Side-chain swaps in a minibinder against a Campylobacter tetratricopeptide repeat protein

Target, a tetratricopeptide repeat protein from an unclassified Campylobacter: MKRMFMLFALCVFFCNSYAKDYFKLGFEAYENLDFYQASKYFKKGCDLGQEAACYGLGDLYHKGLGVPQSYAQSIKYHKKACELGHKNSCFNLGALFSNGDGVQRSYVQALKYHKKACELGDNEACNNVALIYANGLGVLQNYDQALKYLEKACKFGHEKACKFFSDL

Starting minibinder, 72 residues: MSERLEAFERVLERYRERFPDLPIIVLIARRRARDEDEFMDRVLRQLERARSSIDDPRFSELLERAREAARR

Backbone model:
């Protein structure tokens, strides 16, 4: 059973790494300013569960590059990328809801996505969670949670967060 | 809470929207300080440390008012 499970896991991993990397293809088209072709590659990759391709497509919709600009479509694909573990998409969603860029501002939603990005190691997202709790932005002020996430931010290398723990 | 500490905290609250790091500074100082005097001293030291990286005349105003409140 242990050997059978290992072989199955290696097969799944190998098959996934053998699949065409549509993010790479989409990014090449993007760099050549062929945004329509980039959107087609990113769509294919995203449909196959490539989280970076979902992020690339969400970015194109946010900017209106190669596709009609749409915050709704941008959020849709960034949500999928975030659910698949794409750190920067989780952060971008947190920022969108914090600022109200193309959506109604919601610190509850910002916390949800910044916490996810923080769990994935995004130190700025960790710091943003700490600031939301410390200032009571749209949620009940919670100093214990603020301190917890500030410590995480420092642990992941957030310079300003670490400076708060230094003694003079 | 003493009148000094209340005055000190009122000064910090007045500037909170402009300097959103203030609740973090207060939180850290409160967890480390043994008494009110040490708490206010720790906050003031953090504010002085931050001054060199903040180019805003309202920050100097905050620091002066916080020092004044702490002296009582």
């Amino acid at each position: 059973m242990k050997r059978m499970f290992m072989l199955f896991a290696l097969c799944v991993f190998f098959c996934n790494s053998y699949a065409k990397d549509y993010f790479k293809l989409g990014f090449e088209a993007y760099e050549n300013l062929d945004f329509y072709q980039a959107s087609k590659y990113f769509k294919k990759g995203c449909d196959l569960g490539q989280e970076a391709a979902c992020y690339g497509l969400g970015d194109l919709y946010h900017k209106g590059l190669g596709v009609p600009q749409s915050y709704a479509q941008s959020i849709k694909y960034h949500k999928k990328a975030c659910e698949l573990g794409h750190k920067n998409s989780c952060f971008n969603l947190g920022a969108l809801f914090s600022n109200g860029d193309g959506v109604q501002r919601s610190y509850v939603q910002a916390l949800k996505y910044h916490k996810k990005a923080c769990e994935l190691g995004d130190n700025e997202a960790c710091n943003n969670v700490a600031l939301i709790y410390a200032n009571g932005l749209g949620v009940l002020q919670n100093y214990d949670q603020a301190l917890k996430y500030l410590e995480k931010a420092c642990k992941f290398g957030h310079e300003k967060a670490c400076k708060f723990f230094s003694d003079l | 809470m003493s009148e000094r500490l209340e005055a000190f905290e009122r000064v910090l609250e007045r500037y909170r929207e402009r300097f959103p790091d203030l609740p973090i500074i207060v939180l850290i100082a409160r967890r480390r300080a043994r008494d009110e005097d040490e708490f206010m001293d720790r906050v003031l030291r953090q504010l002085e440390r931050a001054r060199s990286s903040i180019d805003d005349p309202r920050f100097s105003e905050l620091l002066e008012r916080a020092r004044e409140a702490a002296r009582r």

The site lies at the target's C-terminal end, so every residue numbered above 100 here is the target's. The binder's second helix rests on a largely nonpolar surface formed by A134, Y143, L147, L150, F164 and F165, bordered by N135, D144, K160 and D167. Its first helix reaches N135, and its third meets the tail at S166 and L168. All structures and changes in binding are computed, not measured.

Design 1 makes the swap I28V and is predicted to bind about as well as the starting sequence, which remains the current lead. Binder I28 lies against target F164 and F165. The valine variant cannot be placed reliably, so its contacts are unknown.

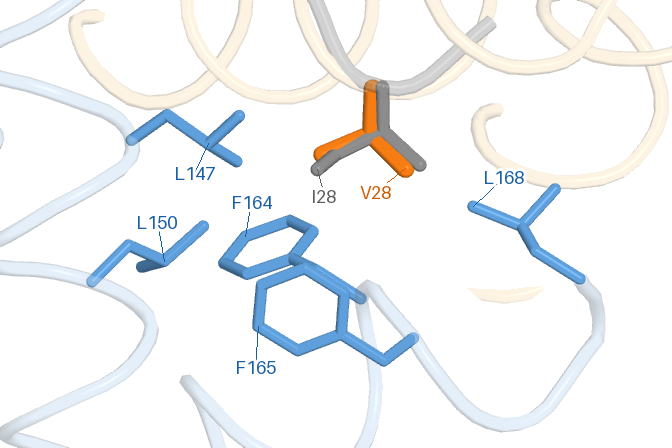
I28V near target F164 and F165, with the old side chain gray, the new one orange and target residues blue. In every panel, a dashed line is a polar contact in that particular model; only those that persist from model to model count as bonds in the text.

Design 2, I28L, comes out level in the prediction and is not kept. Leucine moves the branch of the side chain that meets those two phenylalanines, but the modelled complex is too uncertain to show how it fits.

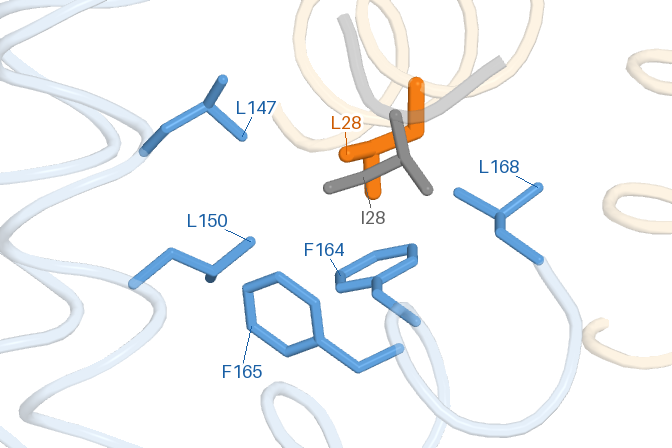
I28L beside target L147, F164 and F165.

Design 3 combines R16A, R32H and R49K, and is less likely to bind, by the model. In the current lead these arginines hydrogen-bond to target N135, F165 and S166, respectively, and R32 also pairs with D167. Losing such bonds could explain the decline, but the new structure is unreliable and no swap can be singled out.

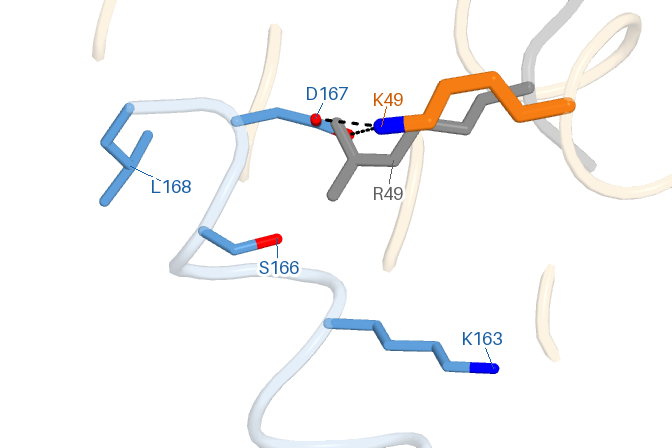
R49K near target S166, D167 and L168.

Design 4, R49D, leaves predicted binding about the same, and the current lead stands. Binder R49 bonds to the backbone of target S166 and leans on L168, whereas aspartate finds no lasting partner. Binder I24 also loses A134. These contacts appear dispensable here.

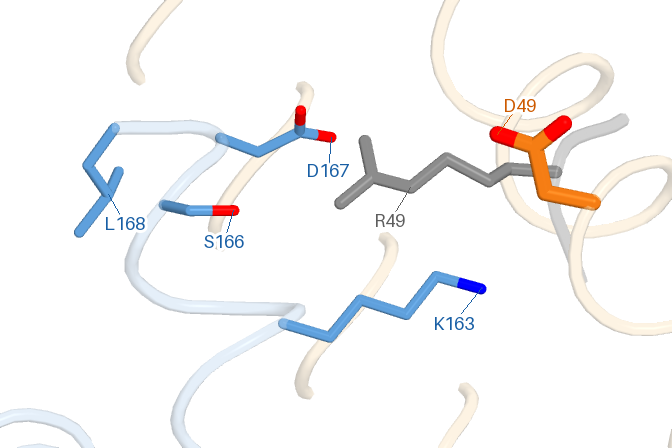
R49D near target K163, S166 and L168.

Design 5 carries R16Y, L27M and R31K, and comes out behind in the prediction. The swaps replace the binder arginines that bond to target N135 and D144, along with the leucine against Y143 and L147. With no dependable structure for the variant, the cause is unresolved.

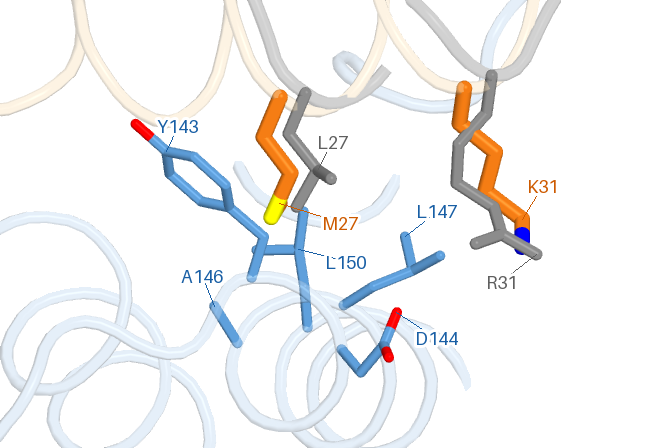
L27M and R31K beside target Y143, D144 and L147.

Design 6, P23A, is predicted to stabilize the complex and becomes the current lead. Proline touches target A134 and N135, while alanine keeps only A134, so the contacts do not explain the gain. Alanine may simply suit the binder's second helix better, since it restores a backbone NH and favors helical geometry.

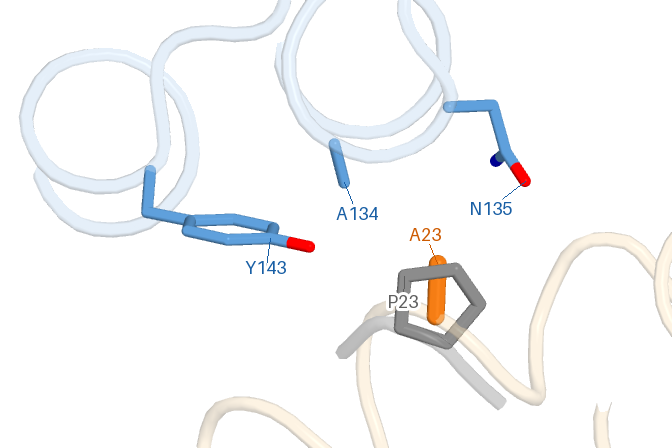
P23A beside target A134 and N135.

Design 7 introduces L27V, which comes out ahead in the prediction and is carried forward. Valine retains leucine's contacts with target Y143 and L147, and binder I28 now reaches L147 too. The shorter side chain may let the helix settle closer to the target.

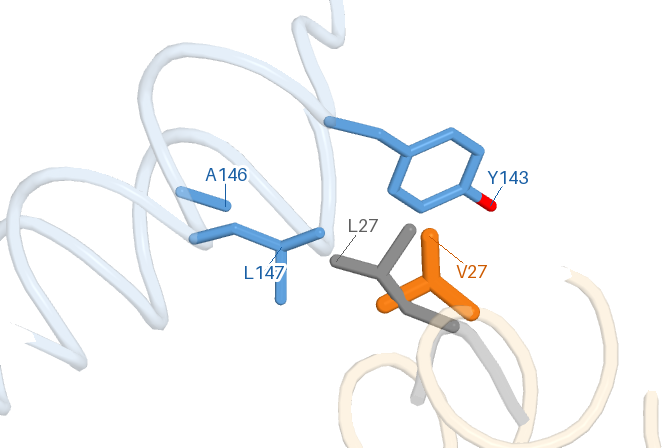
L27V against target Y143, A146 and L147.

Design 8 joins I28V, R31A and S53E, and is far more likely to bind, by the model. All three enter the current lead. Binder position 28 shifts from target L147 and F164 to F164 and F165. A31 keeps arginine's contact with L147 but gives up the salt bridge to D144, and E53 grazes K163 where serine had no stable partner. Elsewhere, binder R16 gains a bond to the N135 backbone, A23 meets N135, and I24 trades A134 for A130. Smaller side chains may allow the helix to reseat, but the credit belongs to the group; I28V alone made little difference in the starting sequence.

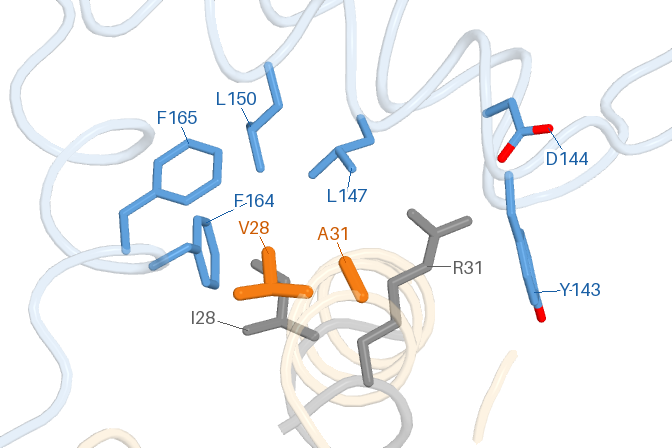
I28V and R31A near target D144, L147, F164 and F165.

Design 9, V27L, is predicted to destabilize the complex greatly. Leucine meets target Y143, A146 and L147 just as valine does, yet binder V26 and R30 lose Y143, and A23 loses N135. The longer side chain probably props its neighbors away from the surface.

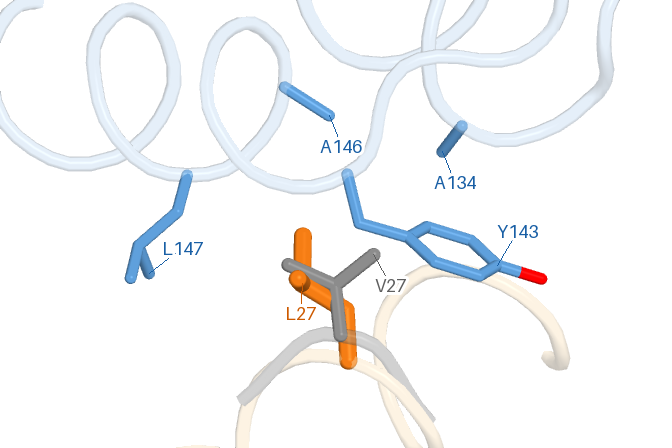
V27L against target Y143, A146 and L147.

Design 10, D21K, falls far behind in the prediction. Binder D21 forms a salt bridge with target K160 and touches F164. Lysine keeps only the latter contact, and binder A23 parts from N135. Replacing an attractive pair with two nearby positive charges is the likely cost.

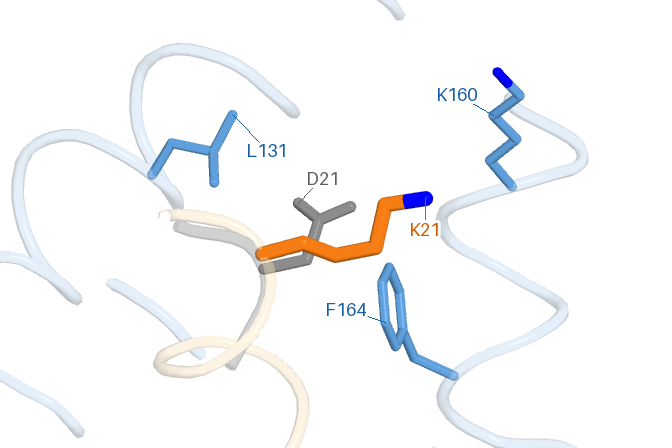
D21K near target K160 and F164.

Design 11, I24L, is more likely to bind, by the model, and takes over as the current lead. Both side chains sit among target A130, L131, L150 and F164. With leucine, binder Q46 gains a hydrogen bond to the K163 backbone and a contact with F164, although A23 loses N135. The two residues are equal in size, which suggests that leucine's shape fits this pocket in a way that helps the third helix engage.

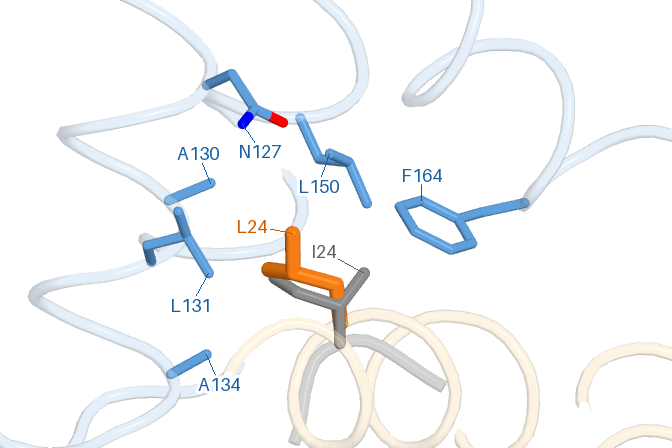
I24L among target A130, L131, L150 and F164.

Design 12 makes the swap V28Y and comes out far behind in the prediction. Tyrosine keeps valine's contacts with target F164 and F165 and adds a hydrogen bond to the F164 backbone. However, binder R16 and R32 lose their bonds to the backbones of N135 and F165, and D21 leaves F164. The bulky ring seems to displace more than its new bond repays.

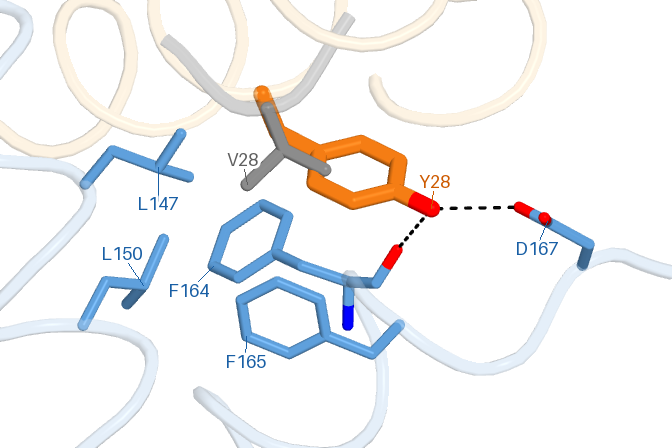
V28Y beside target F164 and F165.

Design 13, R16G, is predicted to destabilize the complex severely. Arginine hydrogen-bonds to both the side chain and backbone of target N135, which glycine hardly reaches. Binder D21 also loses F164, and E53 switches its salt bridge from K163 to K160. The missing bonds probably matter, and glycine's flexibility may also loosen the first helix.

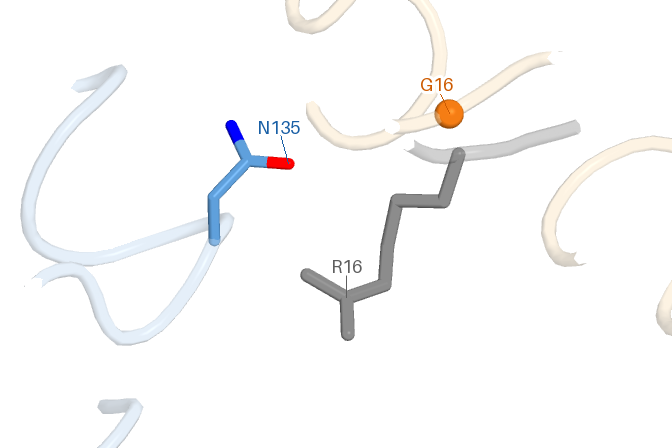
R16G beside target N135.

Design 14 combines P20N, L24N and R45I, and by the model is much less likely to bind. Binder position 20 loses its backbone bond to target N135 and only brushes L131. N24 bonds to N127 and still meets L150 and F164, but no longer A130 or L131. I45 makes fuller contact with L168 than arginine did and D21 presses against K160, while V26 loses Y143 and Q46 loses K163 and F164. A polar amide in the nonpolar pocket is a plausible cause, though the swaps are not tested separately.

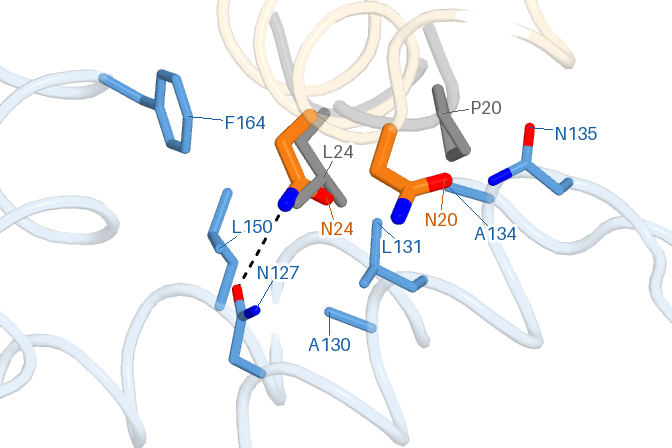
L24N and P20N near target N127, L131, N135 and F164.

Design 15, R42K, roughly ties with the current lead in the prediction and is not adopted. Lysine preserves arginine's salt bridge to target D167, suggesting that either positive side chain serves.

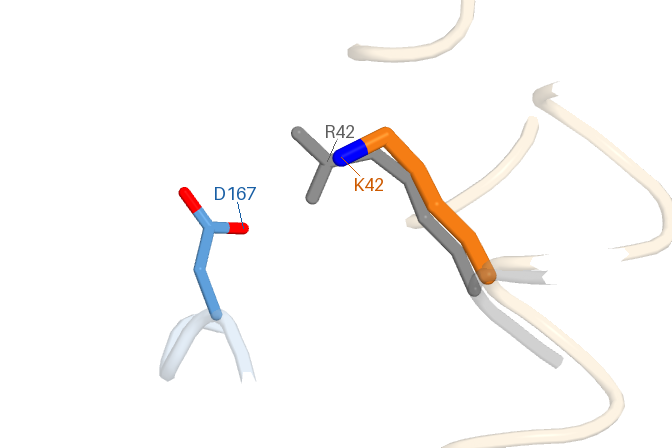
R42K beside target D167.

Design 16 applies V27L with L24 now in place, and comes out behind in the prediction. Position 27 still meets target Y143, A146 and L147, but binder V26 and R30 lose Y143, and A31 loses L147. As in design 9, the extra length appears to cost the neighbors their contacts.

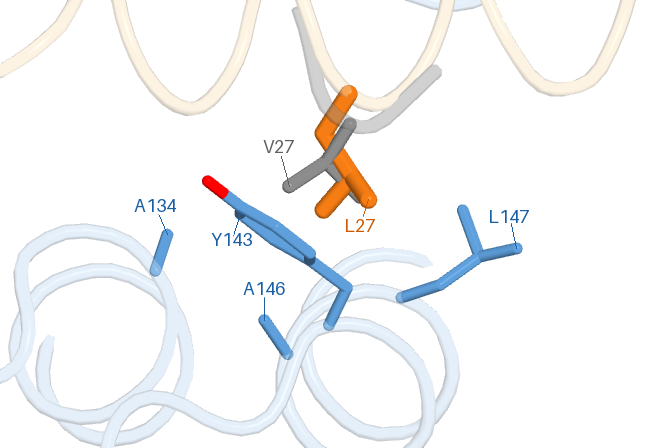
V27L near target A134, Y143, A146 and L147.

The best design overall is design 11, which carries P23A, I24L, L27V, I28V, R31A and S53E. It comes out far ahead of the start in the prediction, and its interface is modelled with confidence.

Final sequence: MSERLEAFERVLERYRERFPDLALIVVVARARARDEDEFMDRVLRQLERARSEIDDPRFSELLERAREAARR

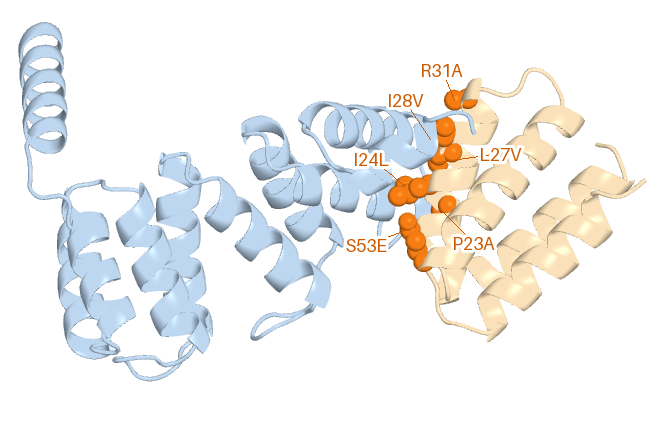
The whole final complex, with the target pale blue, the binder pale orange and the side chains that differ from the start as orange spheres.

Against this target, the predictions favor a helix with compact nonpolar side chains at the center of the site. Binder position 24 does best with leucine, among target A130, L131, L150 and F164. Position 27 prefers valine to leucine against Y143, A146 and L147 in every comparison, and position 23 prefers alanine to proline beside A134. Valine at 28 on F164 and F165, alanine at 31 on L147, and glutamate at 53, paired with K163 in the final complex, are supported only as a set.

At the rim, the predictions favor arginine at binder position 16 to hydrogen-bond with target N135, and aspartate at 21 to pair with K160. They accept arginine or lysine at 42 opposite D167, and position 49 tolerates a charge reversal, at least in the starting sequence. They disfavor glycine at 16, lysine at 21, leucine at 27, a ring as large as tyrosine's at 28 and, less certainly, a polar side chain at 24.